Reading a minibinder interface on TrmJ

The surface that this binder covers is made largely of loops, flanked by short stretches of strand and helix. It offers exposed nonpolar side chains, backbone groups available for hydrogen bonding, and a few charges. It belongs to TrmJ, a tRNA (cytidine/uridine-2'-O-)-methyltransferase from Pseudomonadota, and the 76-residue minibinder meets it mainly through its first and third helices. All structures and binding changes here are computed, and none is measured in the lab.

Target sequence: MLQHIRIVLVQTFHPGNIGAAARAMKTMGLTELVLVNPRMFPDEEATRLAAGATDVLESARVVSSLEEAVNDCVQVVGASARLRSLPLPHFDEPDDMAEDVIQNAQTAPVALVFGRERSGLTNGEIRCCTHQVSIPANPDYGILNLSQAVQILAYEVHRAWRKG

Starting binder sequence: RSPAEERLIERLIREHHRLKGALFDAIDNGNNLAQLKGVQREIKAILAQRIPAVNRKYFRQLLASTERFIRIAKAQ

Folding the sequences together gives this model.
Amino acid sequence: MLQHIRIVLVQTFHPGNIGAAARAMKTMGLTELVLVNPRMFPDEEATRLAAGATDVLESARVVSSLEEAVNDCVQVVGASARLRSLPLPHFDEPDDMAEDVIQNAQTAPVALVFGRERSGLTNGEIRCCTHQVSIPANPDYGILNLSQAVQILAYEVHRAWRKG
Amino acid sequence: RSPAEERLIERLIREHHRLKGALFDAIDNGNNLAQLKGVQREIKAILAQRIPAVNRKYFRQLLASTERFIRIAKAQ
Repeated sequence: MLQHIRIVLVQTFHPGNIGAAARAMKTMGLTELVLVNPRMFPDEEATRLAAGATDVLESARVVSSLEEAVNDCVQVVGASARLRSLPLPHFDEPDDMAEDVIQNAQTAPVALVFGRERSGLTNGEIRCCTHQVSIPANPDYGILNLSQAVQILAYEVHRAWRKG
Repeated sequence: RSPAEERLIERLIREHHRLKGALFDAIDNGNNLAQLKGVQREIKAILAQRIPAVNRKYFRQLLASTERFIRIAKAQ
């Protein structure tokens, strides 16, 4: 069922972040990577920062739209700040998200979607999601790099899988 | 899981994405009541059928959201 969980990176600017994300994925048993219109890929920096996870990069799909990346997914969880007035359910805690994700991944593909390093997902891209998740952090300094966000959510998914 | 059930699940996933888009369109069009009611009717028709539990869960969530915006539209 971990193989049914897809990590989607939308318009990632720095290729090193793609490599670091692939490494984070592999440490937690996730192998399906999809890149939506990345700025620079393939790239030597992505390969270098992937370390032992270059197979994740080599198997990655590159697509031109988020719709293409997630059309077949029964659940699409966007990692974002909480957005008011959206018609989407929101997970305030990654472990609650992960429990739901593991249950759904038994039946059909599930995607975890991460936006641009600085600006995240656009309003149009949020429309492709079925759910949102935020990572609670220090309110005085809660900035997470893309690969850190991937690592945290991937860990919680792995943890939910181990306990199930 | 049979090929027929697999095709049904895949079809329902695409229908859910389409109806989610239609809900957003209605909201963007000033919470258009006719569009919202149209989305509601289609979701209810799908939920009236025997469908896999995973698909049913998400159509129920979408219906609740749609009905919330219908209430908002009726107040304007």

Each trial makes one swap in the best design so far and is compared with that design. A swap is carried forward only if it improves predicted binding.

Trial 1 makes F69K in binder helix 3, where the phenylalanine rests on target P87. The variant is annotated as lowering predicted affinity. No reliable bound arrangement emerges, so the lysine's contacts are unknown, but a flexible, charged chain is probably a poor substitute for an aromatic ring against proline.

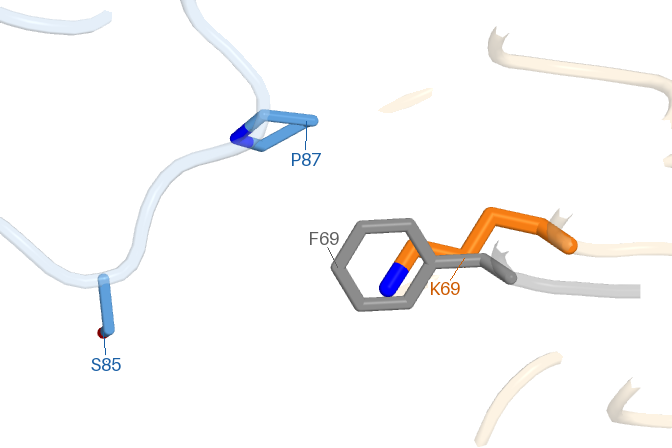
F69K beside target S85 and P87, with the old side chain gray, the new one orange and target residues blue. Only one of the repeated predictions is pictured each time, with dashes for its possible hydrogen bonds; the description keeps to bonds found in a majority of the models.

Trial 2 makes V54L in helix 3, where valine touches target V74 and T107. Under this swap, modelled affinity holds about steady, and valine stays. Leucine keeps the contact with target V74 and trades T107 for N104, apparently an even exchange.

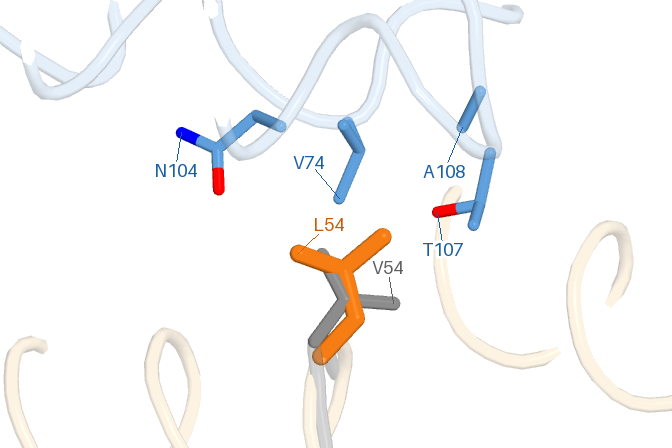
V54L among target V74, N104, T107 and A108.

Trial 3 makes L23I in helix 1, where leucine lies against target P87. It would seem that the swap leaves predicted affinity lower. Isoleucine still reaches the proline, and binder K20 gains a contact with target L88, so the contacts alone do not explain the decline.

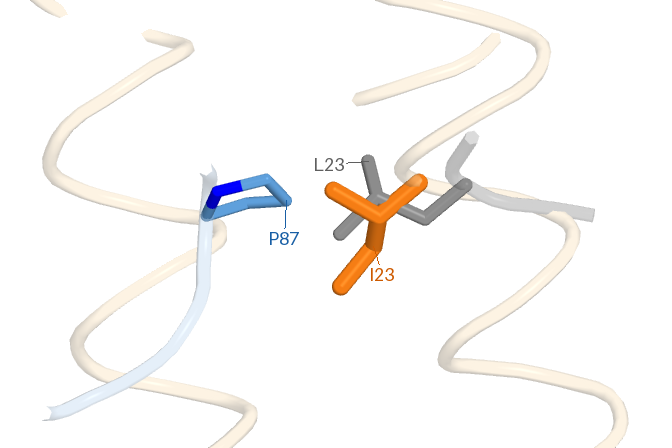
L23I next to target P87.

Trial 4 makes V54E, replacing the valine that meets target V74 and T107. This variant is annotated as sharply lowering computed affinity. The binder can no longer be placed with confidence. A likely reason is the cost of stripping water from a carboxylate to set it against a nonpolar side chain.

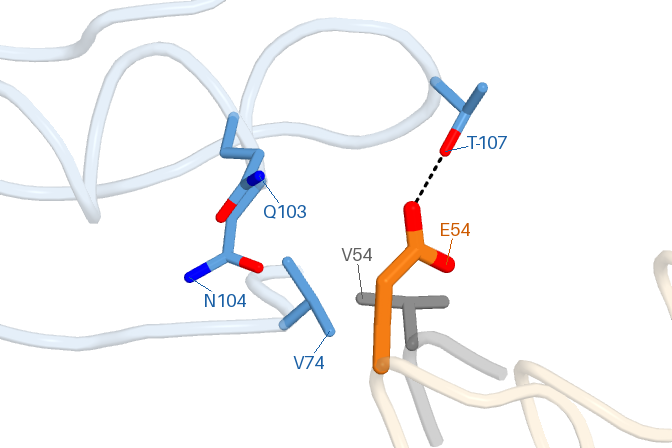
V54E with target V74, Q103, N104 and T107.

Trial 5 makes K20N in helix 1. The lysine hydrogen-bonds to the backbone of target R127 and lies along C129 and T130. Under K20N, predicted affinity goes up greatly, and this becomes the best design so far. Asparagine bonds to the target backbone at both R127 and C129, while binder H17 gains a bond to the backbone of target V70. A short amide can both donate and accept hydrogen bonds, which plausibly suits exposed backbone better than a long, mobile lysine that can only donate.

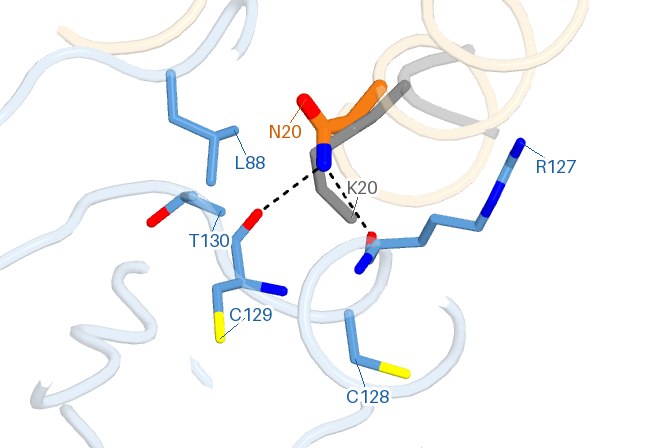
K20N beside target L88 and the stretch from R127 to T130.

Trial 6 makes V54F on the design carrying K20N, where the valine's steady partner is target V74. The swap appears to leave modelled affinity lower. Phenylalanine touches target V74 and T107, but binder I13 loses its contact with target C73. The ring may be bulky enough to disturb neighboring packing, in a space that earlier tolerates leucine.

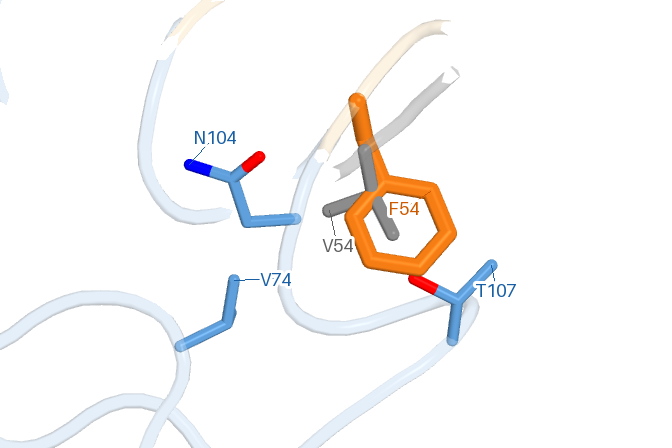
V54F near target V74, N104 and T107.

Trial 7 makes I13W in helix 1, where isoleucine nestles against target loop residues D72, C73 and V74. The variant is predicted to be strongly affinity-lowering. There is no trustworthy complex from which to read new contacts. Tryptophan is probably too large for this spot, since a nonpolar side chain helps only if its shape fits.

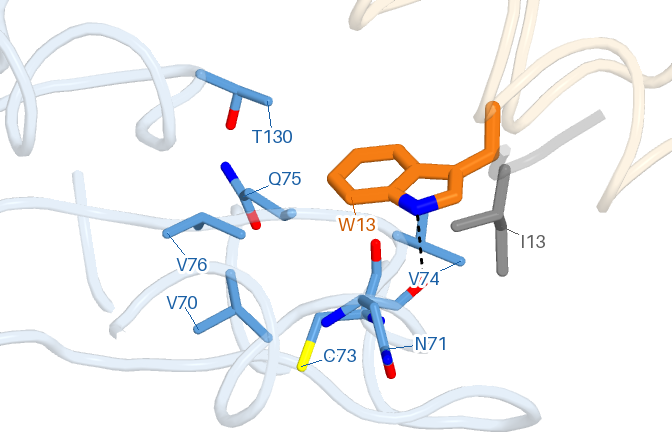
I13W with target V70, N71, C73 to V76, and T130.

Trial 8 makes L23I again, now alongside N20, with the leucine still resting on target P87. Under this swap, computed affinity goes down. Isoleucine keeps the proline contact, but binder H17 loses its bond to the backbone of target V70 and its contact with N71. Isoleucine branches closer to the main chain than leucine and may seat helix 1 less well, which would fit both attempts.

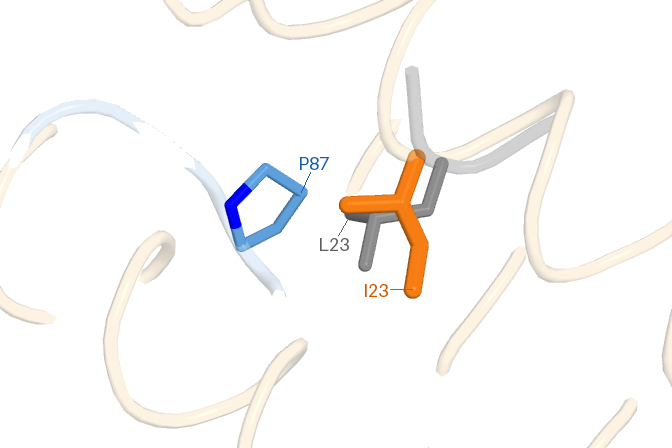
L23I and target P87.

Trial 9 makes R1S at the binder's N-terminus, where arginine hydrogen-bonds to the backbone of target T107. It would seem that predicted affinity stays roughly where it was, so arginine remains. Serine makes no lasting contact with the target. A hydrogen bond from a chain end, which is often mobile and exposed to water, may be worth little.

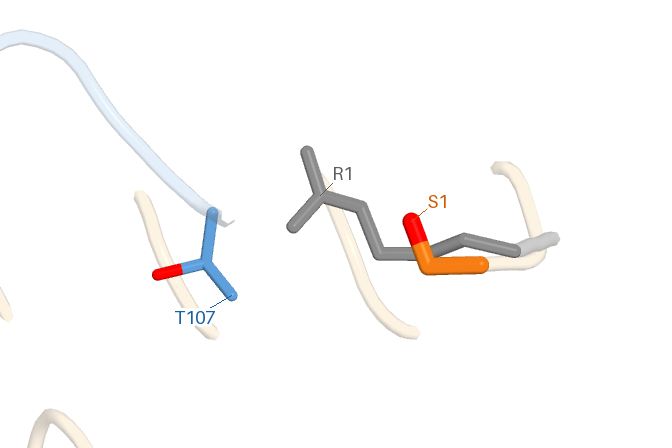
R1S near target T107.

Trial 10 makes R68M in helix 3, where arginine only grazes target L86 and P87. The variant is annotated as greatly lowering predicted affinity. Methionine finds no steady partner, and binder H17 loses its links to target V70 and N71. The arginine's faint contacts do not explain so large a drop, though the distant losses suggest a shift in how the binder sits.

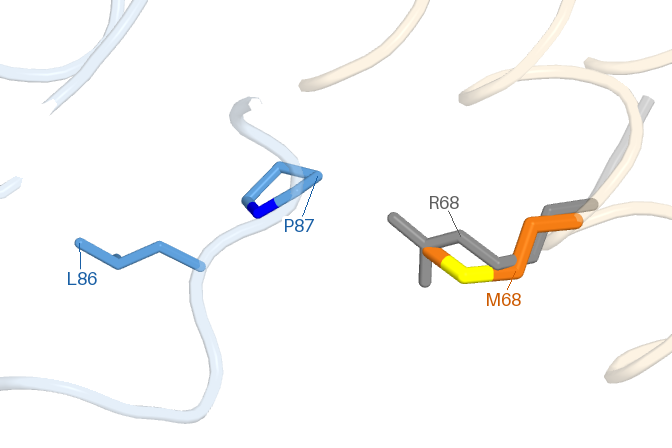
R68M beside target L86 and P87.

Trial 11 makes S65E in helix 3. The serine sits against target P87 and hydrogen-bonds to its backbone. Under S65E, expected affinity goes down. Glutamate still touches the proline but loses that bond, and the bond from binder H17 to target V70 also disappears. A hydroxyl can donate to a backbone carbonyl and a carboxylate cannot, which likely accounts for the preference.

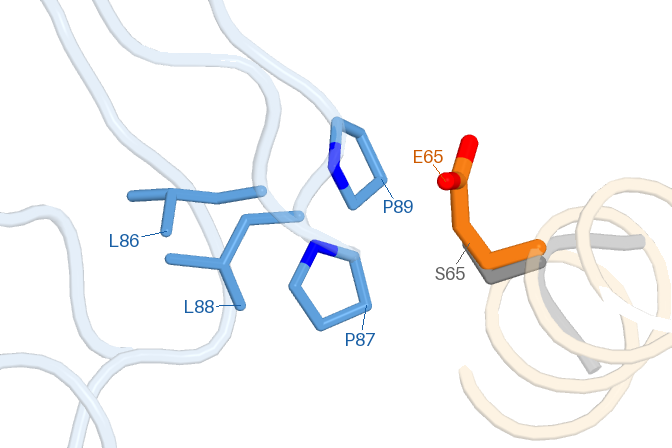
S65E along the target loop from L86 to P89.

Trial 12 makes D25Q in helix 1, where aspartate forms a salt bridge with target R127. The swap seems to leave computed affinity far lower. Glutamine holds no steady contact with the target. The negative charge appears to matter here, even though binder D28 offers the same arginine another acidic partner.

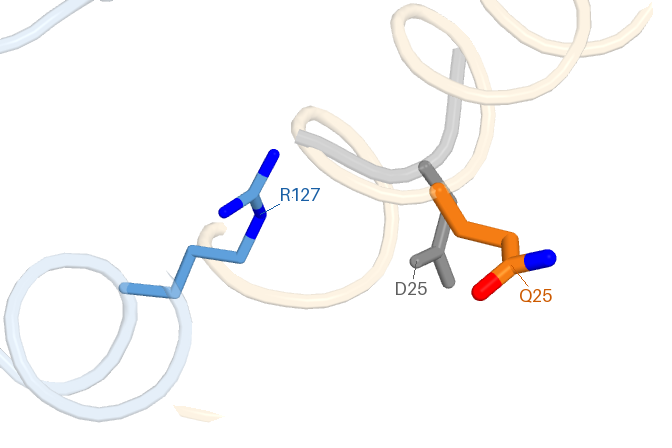
D25Q with target R127.

Trial 13 makes K57N in helix 3, where lysine forms a salt bridge with target D100. This variant is modelled as affinity-lowering. Asparagine makes no persistent contact, presumably lacking both the reach and the charge. The same substitution helps at binder position 20, where the partner is backbone, so the value of a swap depends on what it faces.

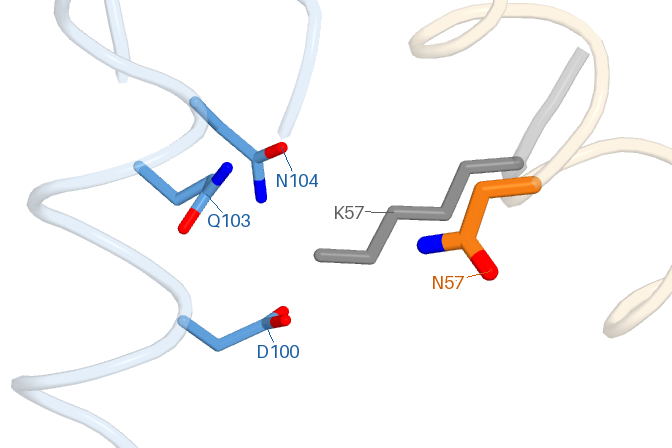
K57N near target D100, Q103 and N104.

Trial 14 makes N55L in helix 3, where asparagine just brushes target V74. Under N55L, predicted affinity goes up, and the swap joins K20N in the best design so far. Leucine settles against target V74, and binder I9 gains a contact with target T107, although binder H17 loses one with target N71. Replacing a loosely engaged amide with hydrocarbon probably shields the valine from water more completely.

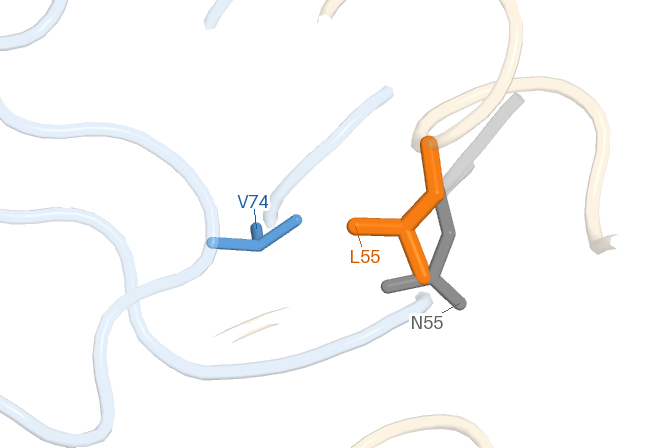
N55L next to target V74.

Trial 15 makes L23F, changing the leucine that lies on target P87. It would seem that this leaves modelled affinity lower. The ring touches the proline, and binder H17 regains target N71. However, hydrogen bonds vanish between the binder's G21 backbone and target R127, binder Y58 and target D100, and binder S65 and target P87. The larger side chain may wedge the surfaces apart. Taken with the isoleucine results, this suggests a site matched to leucine's shape.

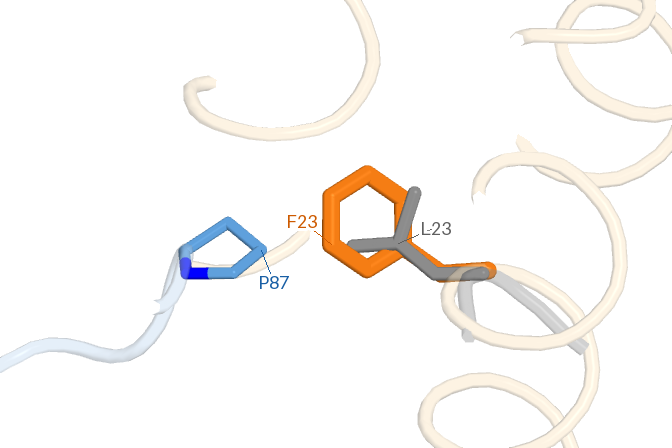
L23F beside target P87.

Trial 16 makes Y58M in helix 3. The tyrosine contacts target V74, Q75, N104 and H131, and hydrogen-bonds to Q75, D100 and N104. The variant is annotated as strongly enhancing predicted affinity, and it becomes the best design so far. Methionine lies against target Q75 and H131, while binder K57 gains a hydrogen bond to target N104. With so much contact given up, the gain is not obvious from the structure. Perhaps a flexible side chain lets the helix settle better, and the tyrosine's bonds do little more than replace bonds to water.

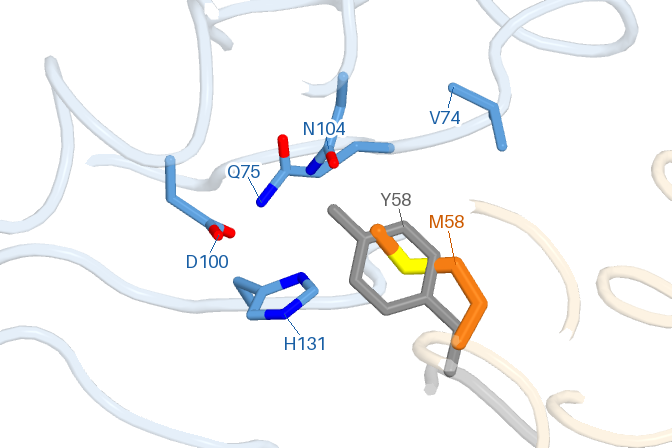
Y58M among target V74, Q75, D100, N104 and H131.

Trial 17 makes F24D in helix 1, where phenylalanine spans target P87, L88 and R127. Under F24D, computed affinity goes down steeply. The prediction yields no dependable placement for the binder. Although aspartate could in principle pair with the arginine, the site seems to need a broad nonpolar face to cover the proline and leucine.

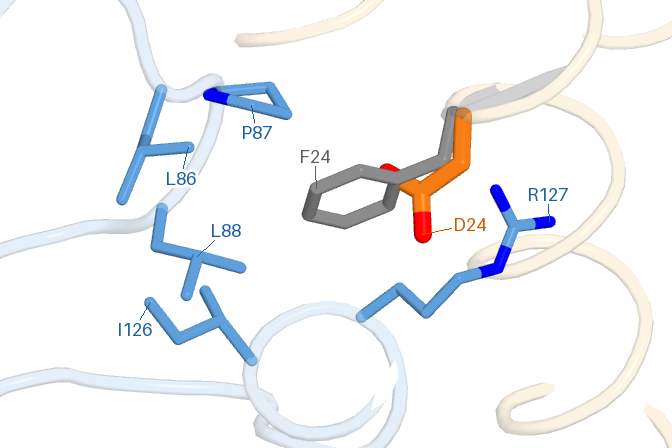
F24D laid onto the earlier design's pose, with target L86, P87, L88, I126 and R127.

Trial 18 makes L55A, shortening the leucine that now meets target V74. The swap appears to leave predicted affinity much lower, and leucine stays. Alanine has no steady target contact, binder I9 parts from target T107, and binder H17 loses its bonds to the backbone of target V70 and C73. Together with N55L, this suggests that the position needs reach as well as nonpolar character.

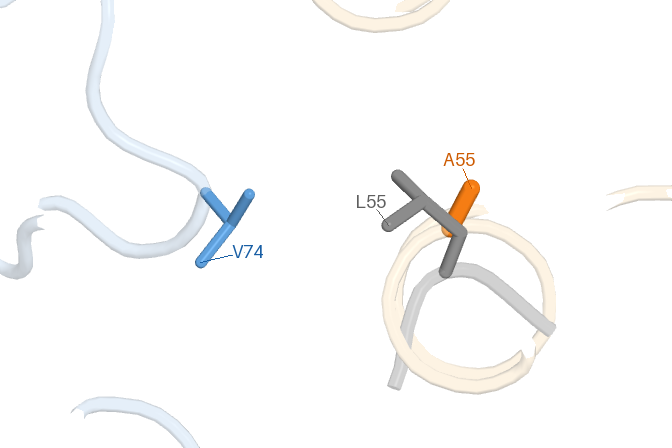
L55A next to target V74.

Trial 19 makes Q61L in helix 3, where glutamine touches target P89 and hydrogen-bonds to H131. The variant is predicted to be roughly affinity-preserving, so glutamine is retained. Leucine keeps the proline contact without the hydrogen bond. Either that bond contributes little, or nonpolar packing makes up for it.

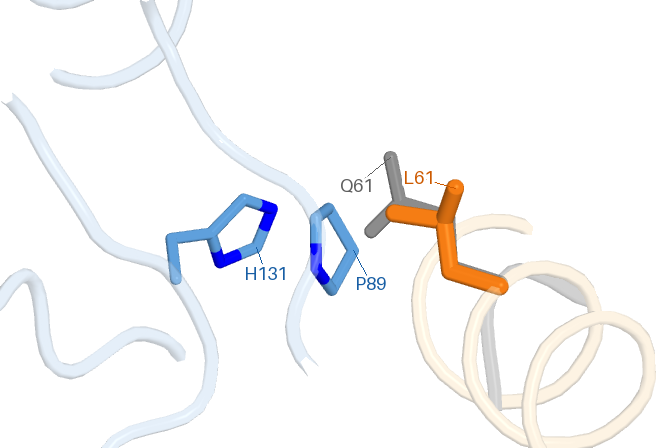
Q61L with target P89 and H131.

The best design overall carries K20N, N55L and Y58M. Its interface is modelled with confidence, and its predicted binding is far better than that of the starting design.

Final binder sequence: RSPAEERLIERLIREHHRLNGALFDAIDNGNNLAQLKGVQREIKAILAQRIPAVLRKMFRQLLASTERFIRIAKAQ

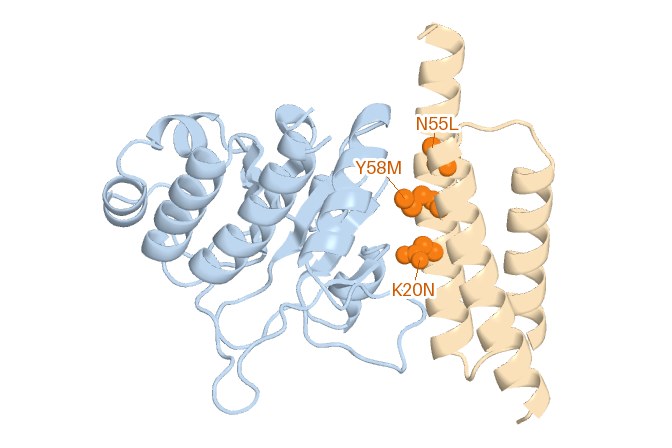
The whole final complex, with the target pale blue, the binder pale orange, and the side chains changed by K20N, N55L and Y58M as orange spheres.

The predictions favor a binder that covers two nonpolar spots with side chains of well-matched size. Around target V74, that means isoleucine at binder position 13, valine or leucine at 54, and leucine at 55, with methionine preferred to tyrosine nearby at 58. Around target P87, it means leucine at binder position 23 and phenylalanine at 24 and 69.

Among polar contacts, the predictions favor compact hydrogen-bonding groups facing target backbone, as with binder N20 and S65. Binder H17 plays a similar part, though no swap tests it. They also favor an acid at binder position 25 for target R127, lysine at 57 for target D100, and arginine at 68, which bonds to the backbone of target L86 in the final model. Binder positions 1 and 61 look more forgiving. The changes to avoid are placing charge on the nonpolar spots, adding large rings at 13, 23 or 54, using isoleucine at 23, shortening 55, putting glutamate at 65, and removing the charges at 25, 57 or 68.